The starting design is a 63-residue minibinder that rests a long loop and its third helix against a largely helical face of a DUF3291 domain-containing protein from Rhodobacterales. Nothing here was measured; the structures and the effects on binding are all computational predictions.

Target: MSIAVHTYGLLKAPHGEPEVQAFVDGIATVYAVAERSKGYVWRFSDYETLAPVPVPAARTLSIWDDLDSLRHFVWDTLHGKFYARKSEWFHEPNEPMMVLWNTDPAARPTMEEAYEKLEFLRANGPSPAAFDWQTAEKYTQ

Starting binder: MKSWKELAEENFEKVNPYLDFKTPDGKKYYKELSREEQKKELYEYLKTEEGRRVFLMALELAQ

Predicted starting complex, target first:
């Protein structure tokens, strides 16, 4: 089994505004790092056809071979330093804003399906169906 | 004006910790390479627009 990860960040301002411009300018480079990282499988990239949400948001979705590969990308590459600046661009969350789940490496989930996983995590807490960083070791397959 | 290679040489130790990627042939990862091999791979990557963007971001984050 592979691991899917979805993040749903609430931006402090709409895309194009100065307050979040450094995030917008840097995210494509971070995607390039992900695509060259050990264990990268796939990422959602069809943003031009993605239905908008009623709040400023940045949504990502990707699939990785295993938890170790995903954790290495997240914390041990320039993504970690980029992510350390998140408080400049994103509101502080009061509920889970990311979710992990076990998936077939050939799966190509939609952003809507990823959001359903996030909602499941919010409603039920971590489980075999949807989990977080704190419980990933327990639930990865 | 400094070339991309000259900038990378001057800043290698500051930037290098933020770099890891699969080599173009897919067989090795950057952090598995010797220092000299890492420099060679970085200099080749800097020939691409993607590589230059990655390098500049790593340099900015190292400040």
């Amino acid at each position: 089994m592979s691991i899917a990860v979805h993040t749903y960040g609430l931006l402090k301002a709409p895309h194009g505004e100065p307050e979040v411009q450094a995030f917008v300018d840097g995210i494509a480079t971070v995607y390039a790092v992900a695509e060259r990282s050990k264990g990268y499988v796939w990422r959602f990239s069809d943003y031009e056809t993605l239905a908008p949400v009623p709040v400023p948001a940045a949504r990502t979705l990707s699939i990785w071979d295993d938890l170790d590969s995903l954790r290495h990308f997240v914390w041990d590459t320039l993504h970690g330093k980029f992510y350390a600046r998140k408080s400049e661009w994103f509101h502080e969350p009061n509920e889970p804003m990311m979710v992990l789940w076990n998936t077939d490496p050939a799966a190509r989930p939609t952003m809507e399906e990823a959001y359903e996983k996030l909602e499941f995590l919010r409603a039920n807490g971590p489980s075999p169906a949807a989990f977080d960083w704190q419980t990933a070791e327990k639930y990865t397959q | 004006m400094k070339s991309w290679k000259e900038l990378a040489e001057e800043n290698f130790e500051k930037v290098n910790p933020y770099l890891d990627f699969k080599t173009p042939d897919g067989k090795k990862y950057y952090k598995e390479l010797s220092r000299e091999e890492q420099k060679k791979e970085l200099y080749e990557y800097l020939k691409t627009e993607e590589g230059r963007r990655v390098f500049l971001m790593a340099l900015e984050l190292a400040q």

On helix 3 of the binder, Met57 lies across the target's Gly26, Thr29, Val30, Leu78 and Phe82, flanked by Val54 and Leu61, while Glu50 forms a salt bridge to the target's Arg36. The binder's Phe21, Lys22 and Tyr45 also gather around that arginine. Elsewhere in the loop, Tyr18 meets the target's Leu78 and Lys81, Asp20 hydrogen-bonds to its His72, and Tyr29 leans on its Lys38.

The first mutant combines three binder edits, Tyr29Phe, Met57Lys and Ala58Ser, and the prediction places it below the parent, here the starting design. No reliable binding pose emerges. Putting a charged lysine where methionine covered a mostly nonpolar patch is the natural suspect, but the edits cannot be separated. The starting design stays the parent.

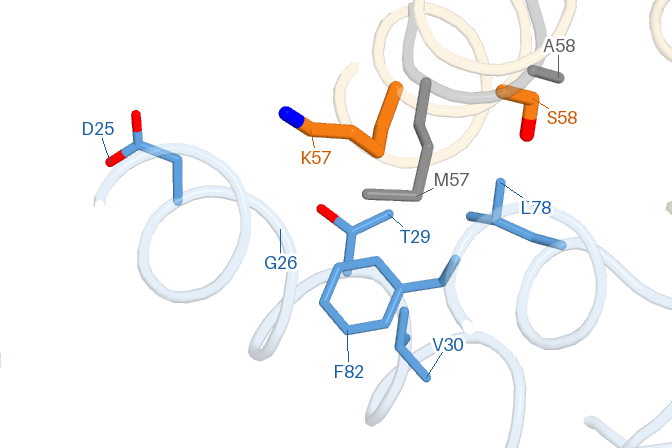
Met57Lys and Ala58Ser near the target's Thr29, Val30, Leu78 and Phe82, with old side chains gray, new ones orange and target residues blue. The close-ups each come from a single predicted structure, whose polar contacts are dashed; the text counts only contacts that most of the models share.

With Met57Ser alone, modelled binding drops, and again the binder has no well-defined placement. Serine is small and polar, so it presumably cannot cover the surface that methionine spanned between the target's Val30 and Phe82. Methionine stays.

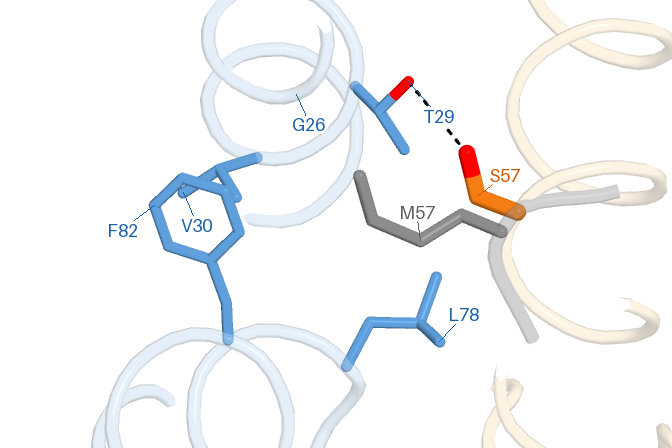
Met57Ser beside the target's Gly26, Thr29, Val30, Leu78 and Phe82.

Against the parent, Pro24Leu is predicted to give a better binder. Both proline and leucine only graze the target's Arg36 from this loop position, and the binder's Glu50 actually loses its salt bridge in this model. The contacts do not explain the gain, though releasing proline's backbone constraint might help the loop settle. This mutant becomes the parent.

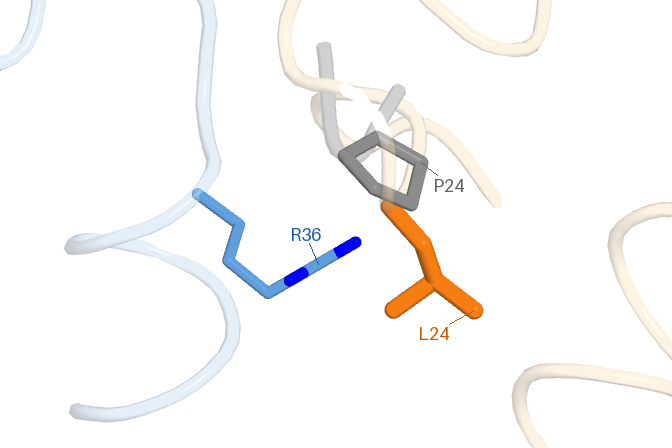
Pro24Leu near the target's Arg36.

As far as predicted binding goes, Tyr18Phe is about neutral. The ring still lies against the target's Leu78 and Lys81, although the backbone hydrogen bond to Leu78 drops out. The hydroxyl therefore seems dispensable, and the parent is unchanged.

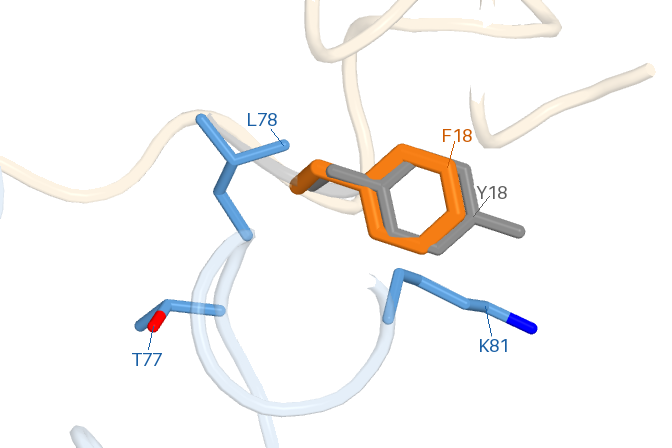
Tyr18Phe beside the target's Thr77, Leu78 and Lys81.

The binder with Tyr29Ala is a weaker predicted hit than the parent. Tyrosine rested on the target's Lys38, whose long aliphatic stem suits an aromatic ring, whereas alanine makes no lasting contact. The backbone bond from the binder's Tyr18 to the target's Leu78 also goes. The lost ring is the likelier cause, and the edit is dropped.

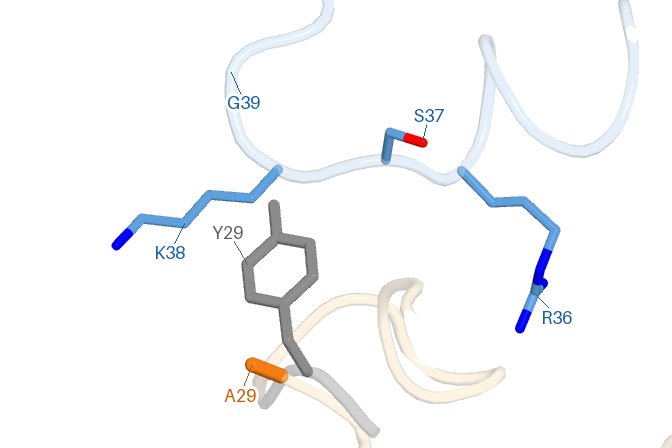
Tyr29Ala near the target's Arg36, Ser37 and Lys38.

Asp20Ala also lands below the parent in the calculation. This loop aspartate hydrogen-bonds to the target's His72, while alanine just brushes that histidine, Val33, Ser37 and Thr77. The binder's Leu61 picks up contact with the target's Leu78, but that apparently does not repay a specific polar bond. Aspartate stays.

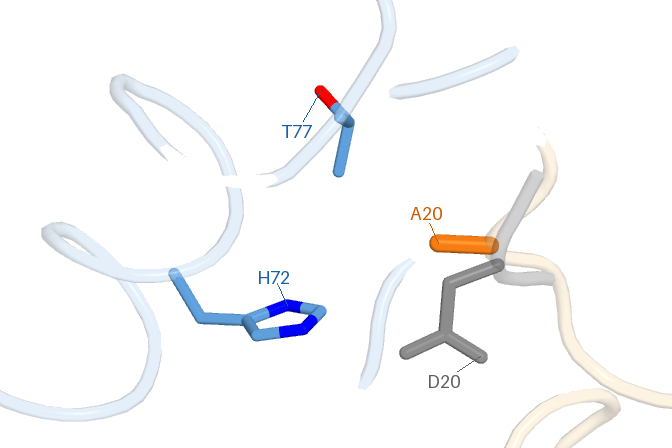
Asp20Ala beside the target's His72 and Thr77.

When Tyr18Phe, Tyr29Phe and Met57Leu are tried together, modelled binding rises. The binder's Phe18 keeps the tyrosine's contacts, backbone bond included, and Phe29 now touches the target's Ser37 as well as Lys38. Leu57 holds the target's Gly26, Thr29 and Leu78 but gives up Val30 and Phe82. Since Tyr18Phe was neutral alone, the gain may come from the other two edits or from the combination. All three go into the new parent.

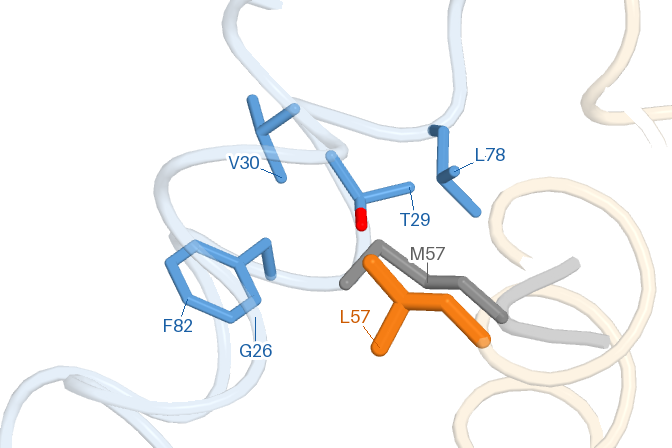
Met57Leu among the target's Gly26, Thr29, Val30, Leu78 and Phe82.

Phe21Leu, Phe29Arg and Glu60Ile together are expected to make a much poorer binder. Leu21 keeps contact with the target's Arg36 and adds Val33. Arg29 loses the target's Ser37 and brings a positive charge up to Lys38. On helix 3, the binder's Glu60 has been forming a salt bridge with the target's Arg85, which isoleucine hardly reaches. Either electrostatic change could hurt, but no edit is isolated, and none is kept.

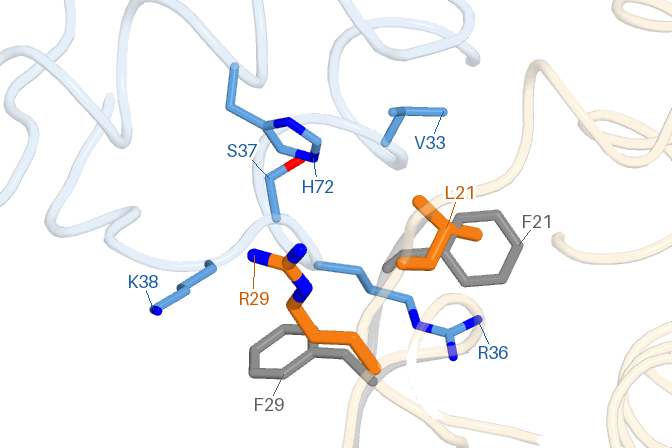
Phe29Arg and Phe21Leu near the target's Val33, Arg36, Ser37 and Lys38.

Leu57Thr is detrimental to predicted binding. Threonine hydrogen-bonds to the target's Thr29 and touches Phe82, but lets go of Gly26 and Leu78. The interface shifts around it: the binder's Phe21 and Arg53 gain contacts, while Phe18 loses its backbone bond, Val54 leaves the target's Val33, and Glu60 loses its salt bridge. A new hydrogen bond seems a poor trade for leucine's nonpolar bulk, so leucine stays.

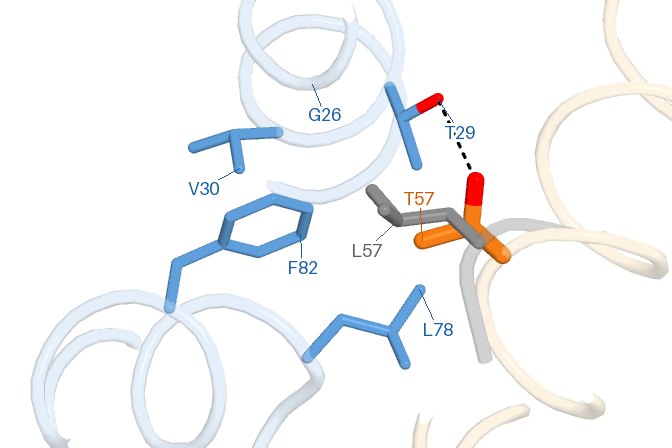
Leu57Thr beside the target's Gly26, Thr29, Leu78 and Phe82.

Phe29Leu comes out as a weaker hit than the parent in the model. Leucine still reaches the target's Lys38 but not Ser37, and the binder's Phe18 loses its backbone bond to the target's Leu78. Taken with the alanine result, this suggests that the position needs a flat aromatic face, beyond simple hydrophobicity. Phenylalanine is retained.

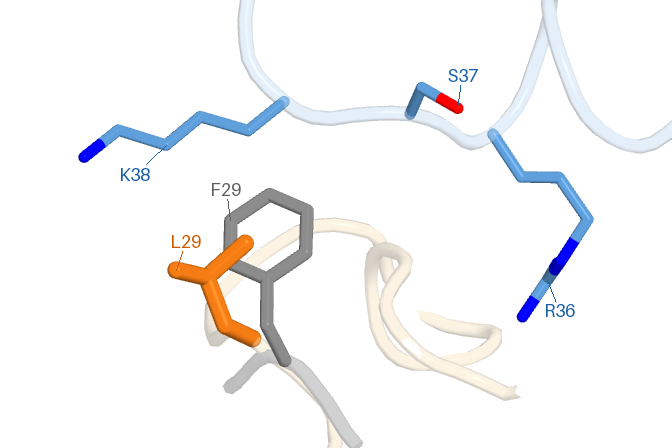
Phe29Leu near the target's Arg36, Ser37 and Lys38.

The prediction puts Leu57Ser far below the parent. Serine scarcely touches the target's Thr29 and Leu78, and the binder loses the same supporting contacts from Phe18, Val54 and Glu60 as it did with threonine. Residue 57 appears to seat the whole helix, so shrinking it is felt across the interface. The edit is discarded.

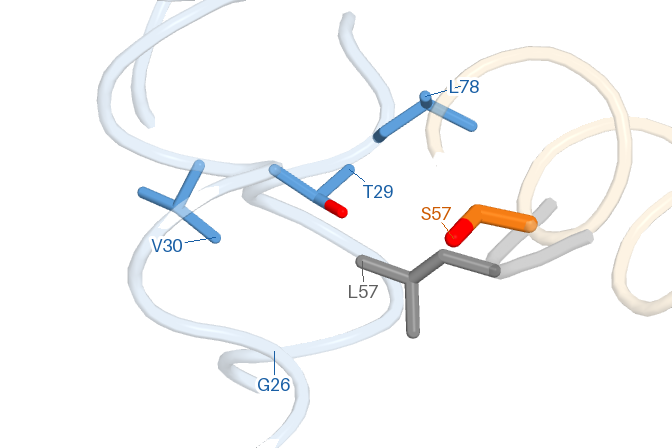
Leu57Ser beside the target's Gly26, Thr29, Val30 and Leu78.

With Ser34Pro, computed binding goes up. Neither residue makes a steady contact with the target from this loop position. Elsewhere, the binder's Phe18 adds contact with the target's Thr77, and Phe21 loses its contact with Arg36. Proline may stiffen the loop in a useful shape, but the contacts offer no direct explanation. This mutant takes over as the parent.

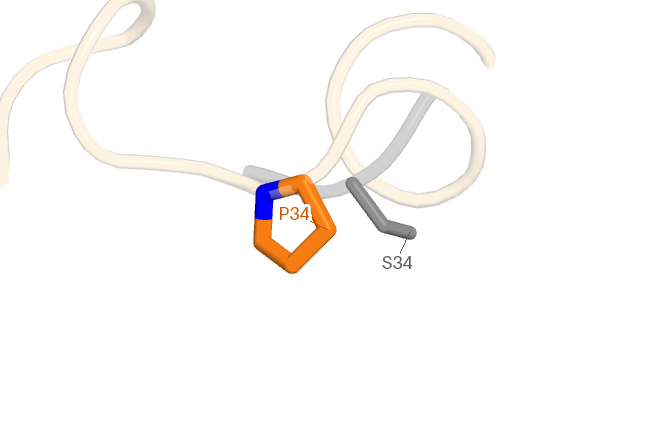
Ser34Pro, with no target residue close enough to be drawn.

Relative to that parent, Ser3Thr, Phe18Tyr and Leu57Phe together are predicted to leave a poorer binder. Residue 3 stays clear of the target, and Tyr18 gives up the target's Thr77. Phe57 regains the methionine's reach to the target's Val30 and Phe82, yet the binder's Glu60 loses its salt bridge and Leu61 leaves the target's Leu78. The rigid ring may crowd its neighbours, although it is not tested alone. The parent stands.

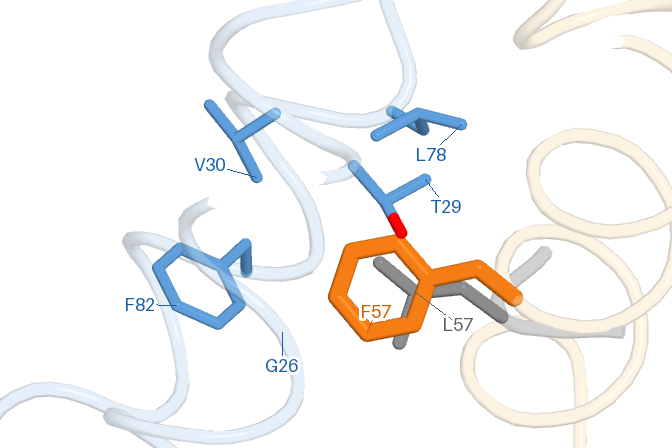
Leu57Phe among the target's Gly26, Thr29, Val30, Leu78 and Phe82.

For modelled binding, Leu61Glu is severely detrimental. This leucine, a turn along helix 3 from residue 57, nestles against the target's Leu78, Lys81 and Phe82; with glutamate, no dependable pose is found. The nearby lysine might look like a partner for an acid, but the cost of burying a carboxylate against leucine and phenylalanine probably dominates. Leucine stays.

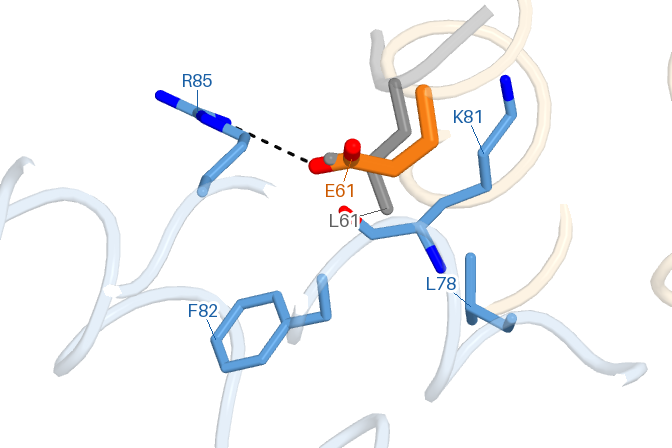
Leu61Glu near the target's Leu78, Lys81, Phe82 and Arg85.

The Glu50Asp mutant is a far weaker predicted hit than the parent. In the current parent, Glu50 again has its salt bridge to the target's Arg36. Aspartate keeps the contact with the target's Ala32 but loses the bridge, probably because it is one methylene shorter. The binder's Phe21 returns to Arg36, and Phe18 slips off the target's Thr77. Pro24Leu did well without this bridge, so its loss may not be the whole explanation. Glutamate is kept.

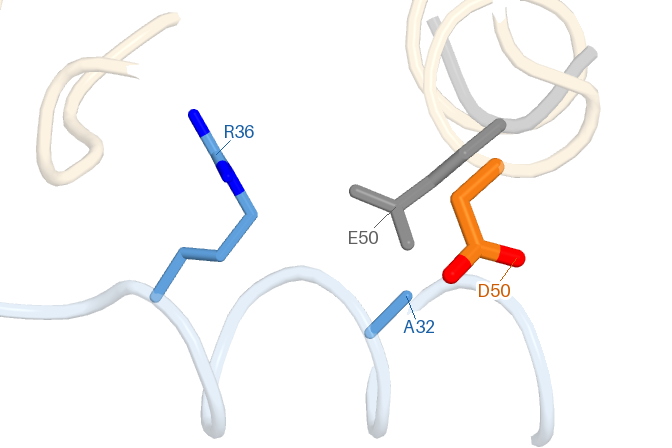
Glu50Asp beside the target's Ala32 and Arg36.

Glu60Pro ranks far beneath the parent in the calculation. The salt bridge to the target's Arg85 disappears, and proline only skims Lys81. The backbone of the binder's Ala58 and Leu59 now hydrogen-bonds to that lysine, and Phe21 regains the target's Arg36, but Phe18 loses its packing on the target's Thr77 and Leu78, and Val54 leaves Val33. Proline lacks the amide hydrogen a helix needs, so distortion of helix 3 likely compounds the lost charge. The edit is dropped.

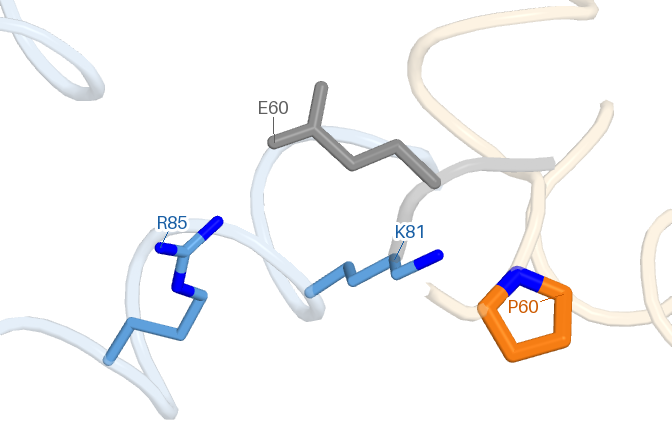
Glu60Pro near the target's Lys81 and Arg85.

Leu57Ser is tried again, now with Pro34 in place, and modelled binding falls steeply. Where leucine covered the target's Gly26, Thr29 and Leu78, serine leaves the binder without a credible pose. The improved loop evidently cannot make up for the missing side chain, and the parent is retained.

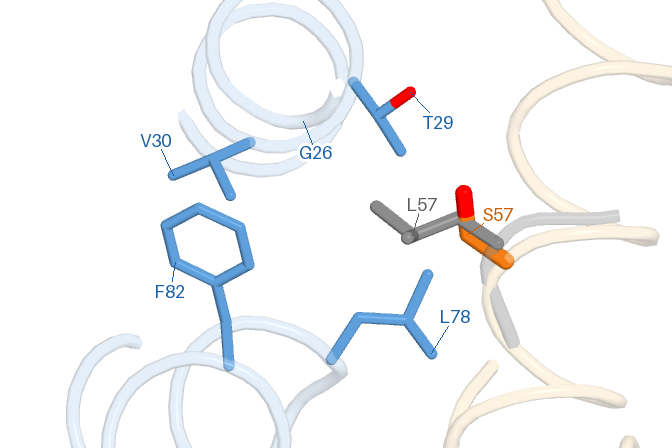
Leu57Ser near the target's Gly26, Thr29, Val30, Leu78 and Phe82.

Against the parent, Tyr43Ile is predicted to yield a better binder. The residue sits on helix 2 and has no stable contact with the target as either tyrosine or isoleucine. The contacts do not account for the improvement, though a change in the binder's own packing is possible. The edit is carried forward.

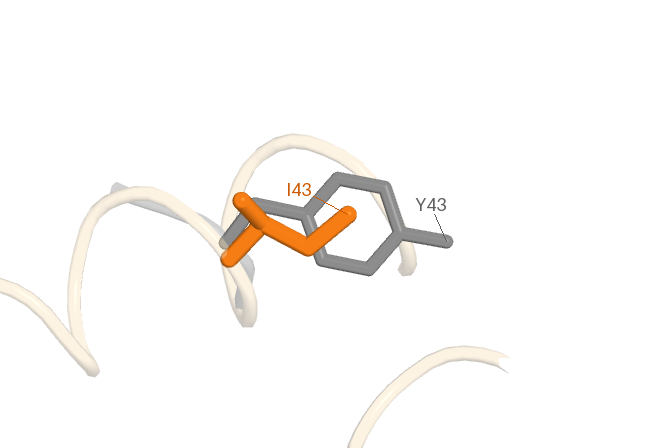
Tyr43Ile, with no target residue close enough to be drawn.

That mutant is the best design of the run, with far better predicted binding than the start and a confidently modelled interface. It carries Tyr18Phe, Pro24Leu, Tyr29Phe, Ser34Pro, Tyr43Ile and Met57Leu.

Final binder: MKSWKELAEENFEKVNPFLDFKTLDGKKFYKELPREEQKKELIEYLKTEEGRRVFLLALELAQ

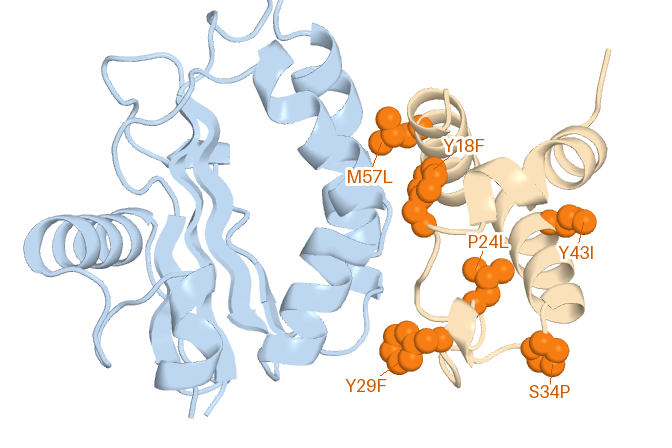
The whole final complex, with the target pale blue, the binder pale orange and the side chains that differ from the start as orange spheres.

For this target, the predictions favor an intact helix that lays nonpolar side chains over the surface running from the target's Thr29 and Val33 to Leu78 and Phe82. The binder's Val54, Leu57 and Leu61 do that job. Position 57 does best with a sizeable aliphatic residue, leucine or methionine, and poorly with serine or threonine, while position 61 should stay hydrophobic. At either end of this strip, glutamates at binder positions 50 and 60 reach the target's Arg36 and Arg85; shortening the first or putting proline at the second is predicted to be very costly.

In the loop, the models favor an aromatic ring at binder position 18 against the target's Leu78 and Lys81, another at position 29 against its Ser37 and Lys38, and an aspartate at position 20 for its His72. The binder's Phe21, Lys22 and Tyr45 surround the target's Arg36, though none is varied alone. Leu24, Pro34 and Ile43 each improve the prediction with little or no target contact, so the binder's own framework deserves attention too. The things to avoid are small or charged residues in the nonpolar strip, loss of the loop's rings at 18 and 29 or its aspartate at 20, and anything that breaks helix 3.